Q: The target is the STAS/SEC14 domain-containing protein from Mariprofundus sp. EBB-1: MGQQTVFSTFTGHVTNAEIIAHQNELRSDPKFNPDMFELMDCIGEVSVDHIVANVIGLVDRSPWGRVSRRAIIAPDPLIFGRSKIFQAYISHEHGNVSVFRGMNAARKWLYEGEGKS

The starting antibody Fv, numbered sequentially along each chain (heavy HC, light LC), is: VH: EVQLQESGPSLVKPSQTLSLTCSVTGDEELVPILSWIRKFPGNKLEYMGYISRRGRTLYHPSLKSRISITRDTSKNQHYLQLSSVTTEDTATYYCANFALEYWGEGTLVTVSA VL: DIVLTQSPATLSVTPGDSVSLSCRASQSVVDFLHWYQQKSHESPRLLIKYASESLSGIPSRFSGSGSGTDFTLSINSVETEDFGMYFCQQGATPLTTFGGGTKLEIK

Backbone model:
Amino acid sequence: MGQQTVFSTFTGHVTNAEIIAHQNELRSDPKFNPDMFELMDCIGEVSVDHIVANVIGLVDRSPWGRVSRRAIIAPDPLIFGRSKIFQAYISHEHGNVSVFRGMNAARKWLYEGEGKS
Amino acid sequence: EVQLQESGPSLVKPSQTLSLTCSVTGDEELVPILSWIRKFPGNKLEYMGYISRRGRTLYHPSLKSRISITRDTSKNQHYLQLSSVTTEDTATYYCANFALEYWGEGTLVTVSA
Amino acid sequence: DIVLTQSPATLSVTPGDSVSLSCRASQSVVDFLHWYQQKSHESPRLLIKYASESLSGIPSRFSGSGSGTDFTLSINSVETEDFGMYFCQQGATPLTTFGGGTKLEIK
Repeated sequence: MGQQTVFSTFTGHVTNAEIIAHQNELRSDPKFNPDMFELMDCIGEVSVDHIVANVIGLVDRSPWGRVSRRAIIAPDPLIFGRSKIFQAYISHEHGNVSVFRGMNAARKWLYEGEGKS
Repeated sequence: EVQLQESGPSLVKPSQTLSLTCSVTGDEELVPILSWIRKFPGNKLEYMGYISRRGRTLYHPSLKSRISITRDTSKNQHYLQLSSVTTEDTATYYCANFALEYWGEGTLVTVSA
Repeated sequence: DIVLTQSPATLSVTPGDSVSLSCRASQSVVDFLHWYQQKSHESPRLLIKYASESLSGIPSRFSGSGSGTDFTLSINSVETEDFGMYFCQQGATPLTTFGGGTKLEIK
């Protein structure tokens, strides 16, 4: 299979500044390729700021290509709900993002081309 | 601090195209996405759509065949066009930022023969 | 489409009364529910964001609560300047929607 994937693990309270910094670090990393996939692991105890005001900056400066797929794994109902809203905003503007409650569904969607957000 | 101001004709005849301008002055980085909203007689608010910094648009489905939102970045101006208007399009039109925190003053457009 | 139903449509009160305005969503909006005030001849003013977050410059007598589908805007001790229209707005979808409004008027 050979699809390169960025693995991002989030723990604790994730601020808007940290989300923006993560994207900036990827953009400047010489090993990063816009066609890579991302798996964002929010399985542990995680809380996240509302990012609505920053969503445009994330899209405008996004390093991700049109064929990349990005999966958010969020078992916690609040994080899942907020992530689904984030997905709704960014999927209209850029890229393929989907939210899952577990790792198995996320991996299936990323690598087997099936399943839905 | 940012200011938004709508301008355009206050009277439009049925079947014509309604054309409005939103001018953004001050801290324009507070308005990376520009939204258009209208308020009908009877206090019903309708979100019409937006245009992003990259020029991508999203329109209310009921308006999709008639609406166009565009922008001129060199002038910090955004434009709303609504074609084939009827009296049902009579409303006060507002521009606002994406989060709907900063609103223009609004402009009443009456569609009448 | 997410439909927001506000009740009551009109609320007549005397200054000093405490009131609650209801907004119900047809499906969960999590906490992406915002409240606006609009007085005659003015643009809408954001009062509460994300169901319960207060804003600088908004009097503390305004507060919000709720999550999911049921939300409340509370005004403790209504003042004469508070009369006007109140709208809820959901931000759970990029094509946001508004409630039909509640008119707060003097009794």

A: All structures and binding changes here are computed predictions, not lab measurements.

Q: HC P32 has no steady target contact, while LC P94 rests on target A88 and Y89. Is predicted binding lower or higher after HC P32R with LC P94F?

A: Far lower, with no reliable pose. Phenylalanine may crowd that patch, but either edit could be responsible. The starting design remains the template on which edits are made.

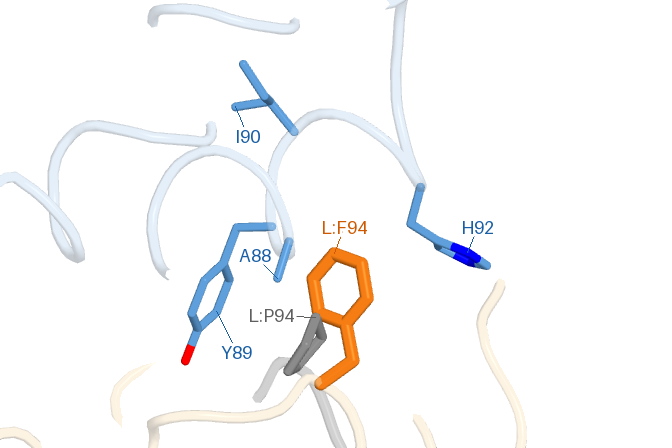
LC P94F, laid onto the template's pose, near target A88, Y89 and H92, with the old side chain gray, the new orange and target residues blue. These views use one predicted model apiece and draw its polar contacts as dashes; some don't hold up in repeat predictions, and the text doesn't count them.

Q: HC F98 lies against target V52 and Y89. With HC F98V, would the modelled binder hold on more firmly?

A: No, about as firmly, so the template stays. Valine touches target I56 instead, HC A99 meets target A53, and LC E53 hydrogen-bonds to target H50. These gains may offset the lost ring.

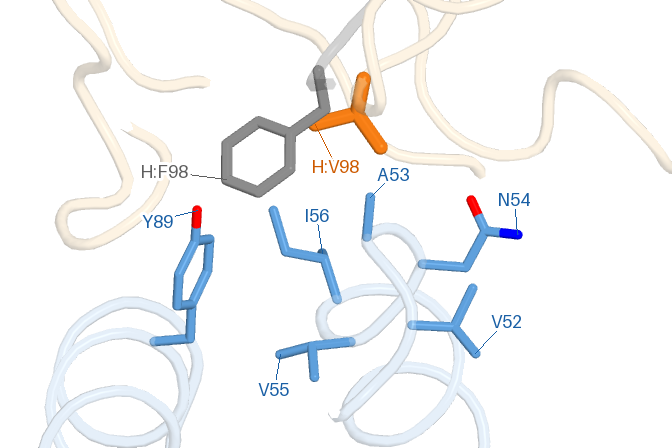
HC F98V near target V52, I56 and Y89.

Q: Does LC P94T alone, replacing the proline on target A88 and Y89, tend to improve or spoil predicted binding?

A: It spoils it badly, leaving no dependable pose. Threonine adds a hydroxyl at a largely nonpolar contact and removes proline's backbone constraint; either could matter.

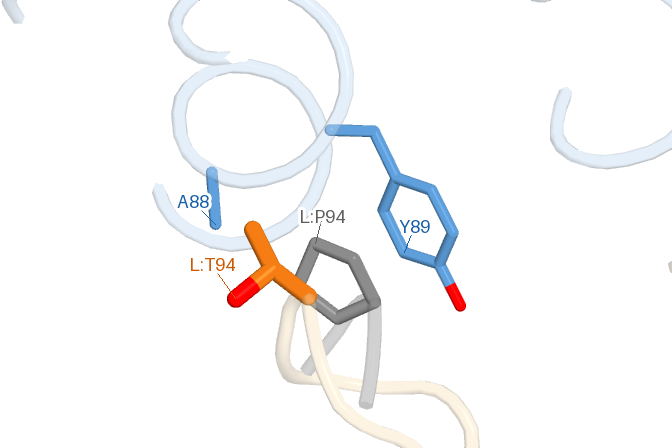
LC P94T, laid onto the template's pose, beside target A88 and Y89.

Q: Weaker or stronger in prediction: the binder with LC P94D at that same contact?

A: Much weaker, again without a credible pose. Burying a charge against alanine and a tyrosine ring is probably costly.

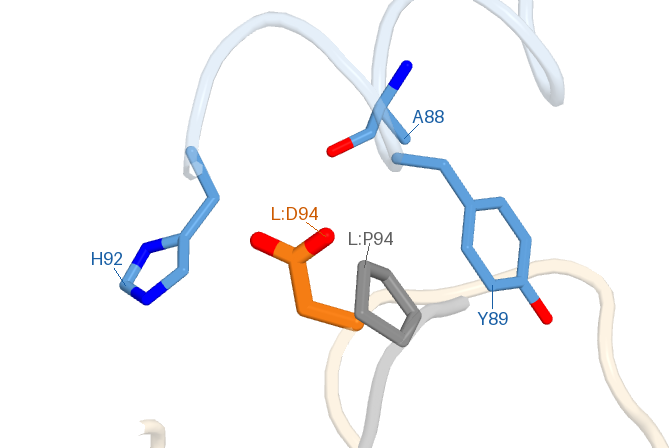
LC P94D, laid onto the template's pose, near target A88, Y89 and H92.

Q: LC V30 touches target G81 and I85, and LC F32 touches target H50, V52, R82 and I85. Is LC V30F with LC F32Y predicted to be deleterious?

A: No, it is advantageous, and the pair enters the template. LC F30 additionally reaches target K84. LC Y32 keeps target H50 and I85 and hydrogen-bonds to the target's I51 backbone. HC contacts with target A53, V59 and R61 appear, while LC A92 leaves target I85. Broader coverage of the helix and the new hydrogen bond plausibly help, though neither edit can be credited alone.

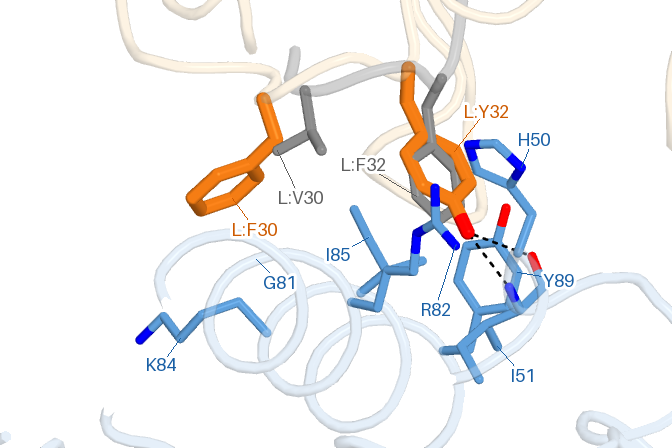
LC V30F and LC F32Y near target H50, I51, K84 and I85.

Q: In this template, HC Y50 sits on target I56, and LC T96 has no steady contact. Is predicted binding lower or higher after HC Y50F with LC T96H?

A: Higher, and both carry forward. HC F50 stays on target I56, LC H96 just grazes target Y89, and HC R56 loses a salt bridge to target D60. Shedding a hydroxyl beside isoleucine may help, but the contacts do not clearly explain the gain.

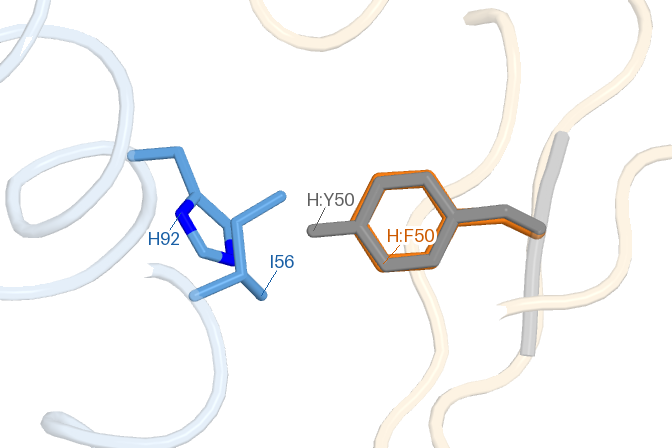
HC Y50F near target I56 and H92.

Q: HC L58 touches target H92, and HC F98 now touches target A53 and Y89. With HC L58F and HC F98Y, would the modelled grip be firmer?

A: No, less firm, so both are dropped. The contacts persist, and HC Y98 adds target I56. Extra bulk or a poorly placed hydroxyl might be the cost, though the contacts show no cause.

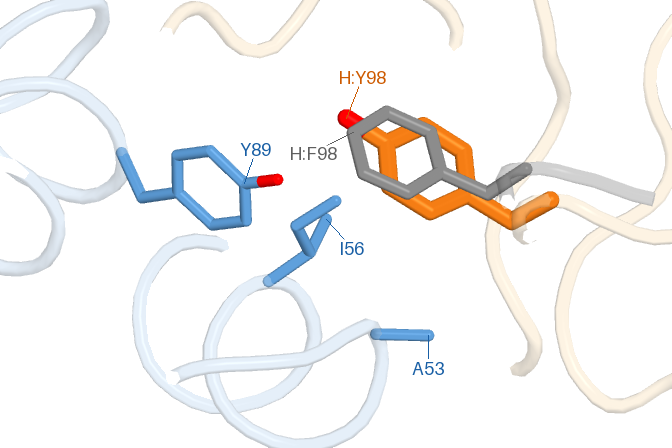
HC F98Y near target A53, I56 and Y89.

Q: The LC G91 backbone hydrogen-bonds to target Y89, and LC P94 contacts target A88, Y89 and H92. Does LC G91S with LC P94I tend to improve or spoil predicted binding?

A: It seems to do neither, and the template stands. Serine keeps the backbone bond, isoleucine trades target A88 for I56, and HC R56 regains its salt bridge to target D60. Proline is therefore replaceable, at least alongside LC S91, perhaps because isoleucine preserves nonpolar packing.

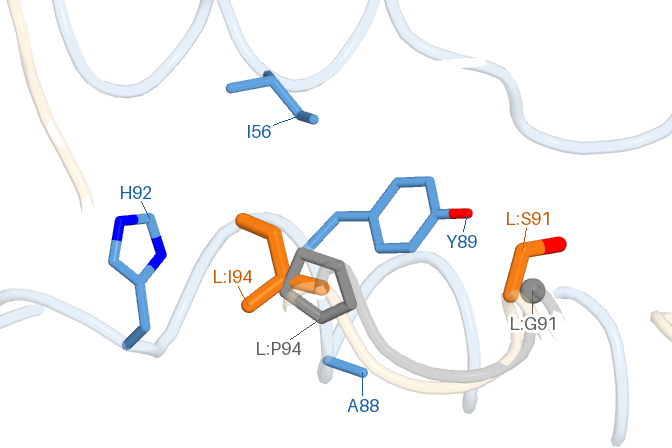
LC G91S and LC P94I near target I56, A88, Y89 and H92.

Q: Weaker or stronger in prediction: LC G91I with LC P94F, replacing the same glycine and proline around target Y89?

A: Far weaker, with no trustworthy pose. Two bulky side chains may overfill the space around that tyrosine, though their effects cannot be separated.

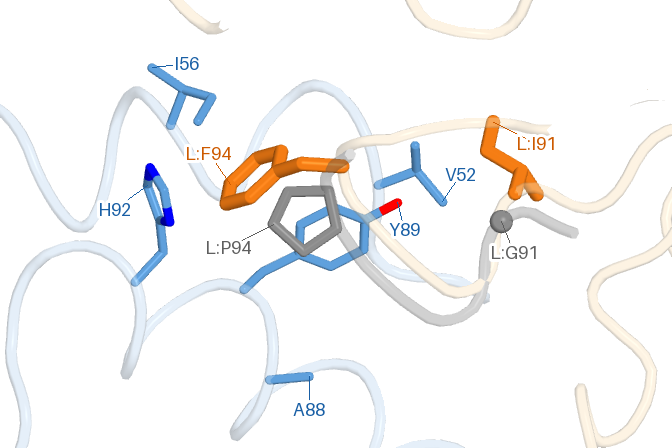
LC G91I and LC P94F near target A88, Y89 and H92.

Q: HC R56 lies along target V59 and forms a salt bridge with target E93. Is HC R56K, together with LC P94L at the target A88, Y89 and H92 patch, predicted to be deleterious?

A: Yes, severely, and no convincing pose emerges. Lysine keeps the charge but lacks arginine's broad, flat tip, and leucine branches differently from the tolerated isoleucine. Either could disturb the fit.

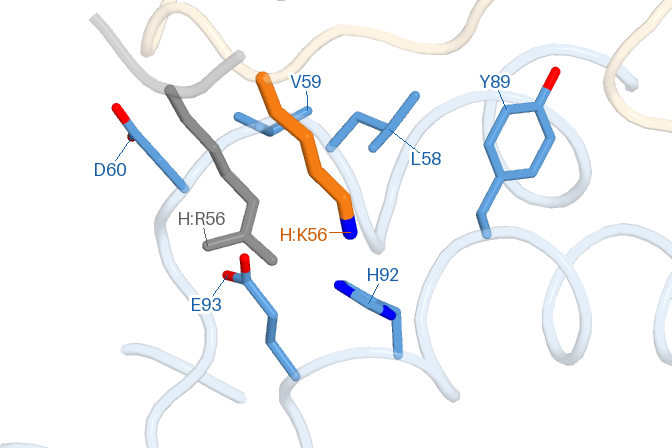
HC R56K near target V59, D60 and E93.

Q: HC I33 nestles against target A53 and I56. Is predicted binding lower or higher after HC I33V?

A: Higher, and it joins the template. Valine touches the same residues with one carbon fewer. The contacts do not explain the gain, but a smaller side chain may sit more comfortably against this helix.

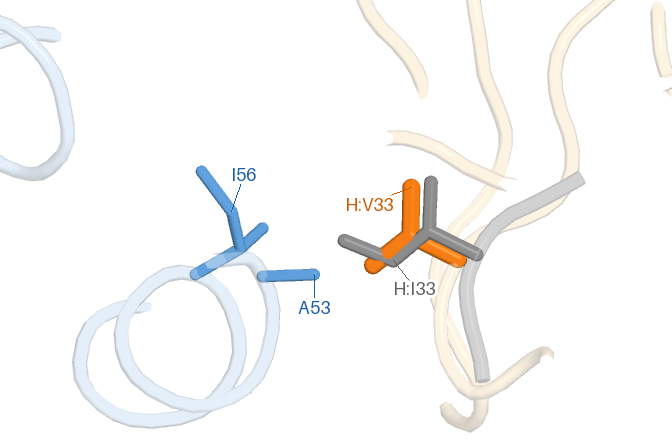
HC I33V beside target A53 and I56.

Q: HC R56 now spans target V59, D60 and E93, with its E93 salt bridge. LC Y32 touches target H50 and I85 and bonds to the I51 backbone. With HC R56H and LC Y32E, would the modelled hold be firmer?

A: No, far less firm, and the pose shifts. Histidine moves to target Y89, I90 and S91 and hydrogen-bonds to the target's A88 backbone. Glutamate pairs with target R82, while HC F50 leaves target I56. The new salt bridge apparently cannot make up for the lost interactions.

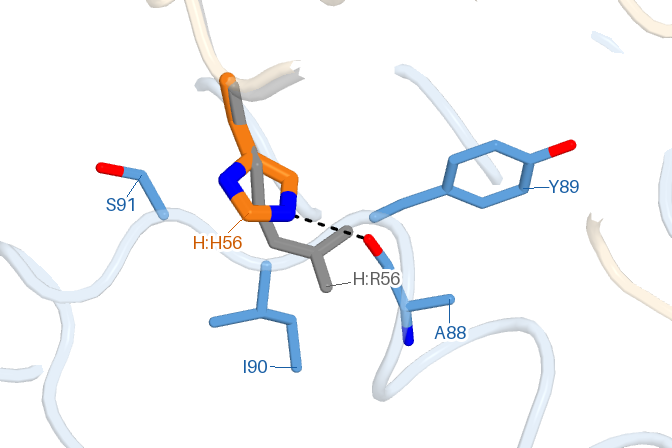
HC R56H near target A88, Y89, I90 and S91, with the old binder laid onto the new pose.

Q: LC P94 rests on target A88 and Y89 in this template. Does LC P94N tend to improve or spoil predicted binding?

A: It spoils it greatly. Asparagine finds no steady contact, and the binder shifts, pulling HC V33 off target I56 and HC L58 off target H92. As with threonine and aspartate, a polar group seems ill-suited here.

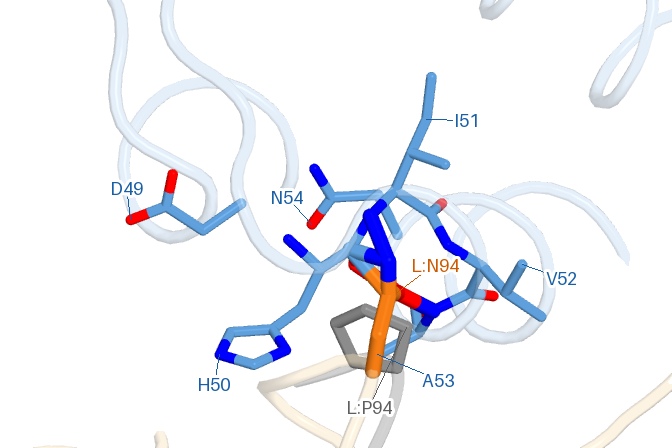
LC P94N and target residues D49 to N54, with the old binder laid onto the new pose.

Q: HC V33 touches target A53 and I56, and HC R56 covers target V59, D60 and E93. Weaker or stronger in prediction: HC V33L with HC R56K?

A: Weaker, so the template stays. Leucine keeps valine's contacts. Lysine retains the salt bridge to target E93 but loses V59 and D60. Crowding by leucine, lysine's narrower coverage or both may be responsible.

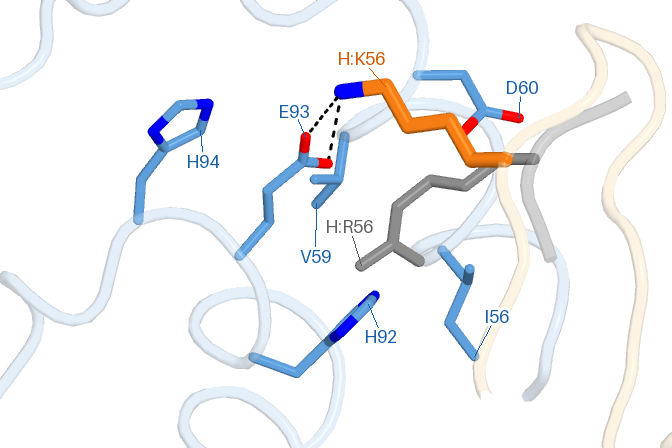
HC R56K near target V59, D60 and E93.

Q: LC Y32 contacts target H50, I85 and the I51 backbone, while LC T93 only brushes target Y89. Is LC Y32L with LC T93S predicted to be deleterious?

A: Yes, strongly, with no reliable pose. Leucine offers neither tyrosine's ring nor its hydrogen bond, which seems the likelier cause, although the serine may contribute.

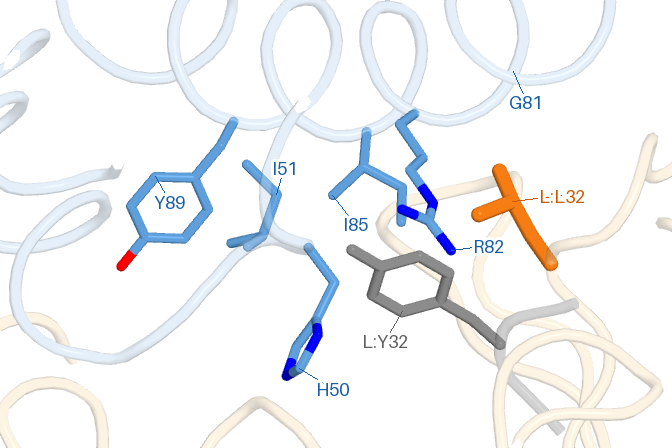
LC Y32L near target H50, I51 and I85.

Q: Which design is best overall?

A: The template carrying HC I33V, HC Y50F, LC V30F, LC F32Y and LC T96H. Its predicted binding is far better than the starting design's, with moderate confidence in the interface. Its sequence is: VH: EVQLQESGPSLVKPSQTLSLTCSVTGDEELVPVLSWIRKFPGNKLEYMGFISRRGRTLYHPSLKSRISITRDTSKNQHYLQLSSVTTEDTATYYCANFALEYWGEGTLVTVSA VL: DIVLTQSPATLSVTPGDSVSLSCRASQSVFDYLHWYQQKSHESPRLLIKYASESLSGIPSRFSGSGSGTDFTLSINSVETEDFGMYFCQQGATPLHTFGGGTKLEIK

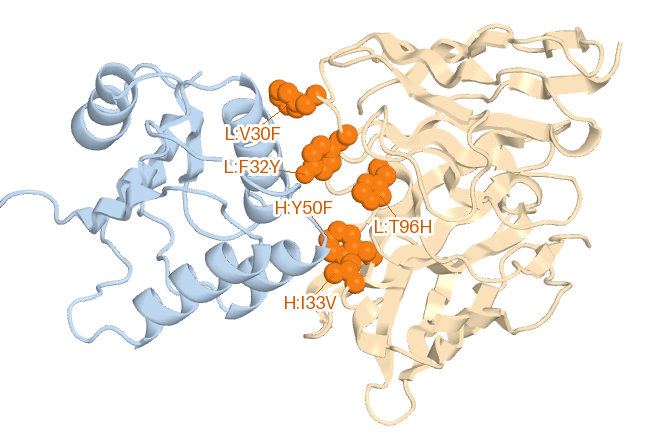
The final complex, with the target pale blue, the binder pale orange and side chains that differ from the start as orange spheres.

Q: What does this target want from a binder?

A: The predictions favor nonpolar cover over target A53, I56 and Y89: a compact valine at HC 33 and phenylalanine at HC 50 and HC 98, though valine at HC 98 does about as well on the starting design. They also favor aromatics at LC 30 and LC 32 along the target's G81 to I85 stretch, with LC Y32 bonding to the target's I51 backbone. HC R56 supplies a long, positive side chain for target V59, D60 and E93. LC D31, never varied, pairs with target H50 and R82.

Around target Y89, they favor a small residue at LC 91 and proline at LC 94, with the serine and isoleucine pair a tolerated alternative. Polar or charged residues at LC 94 are the clearest thing to avoid. Variants with phenylalanine or leucine there, without an aromatic at LC 32, or without HC R56 also fare worse, though each carries a second edit that may share the blame.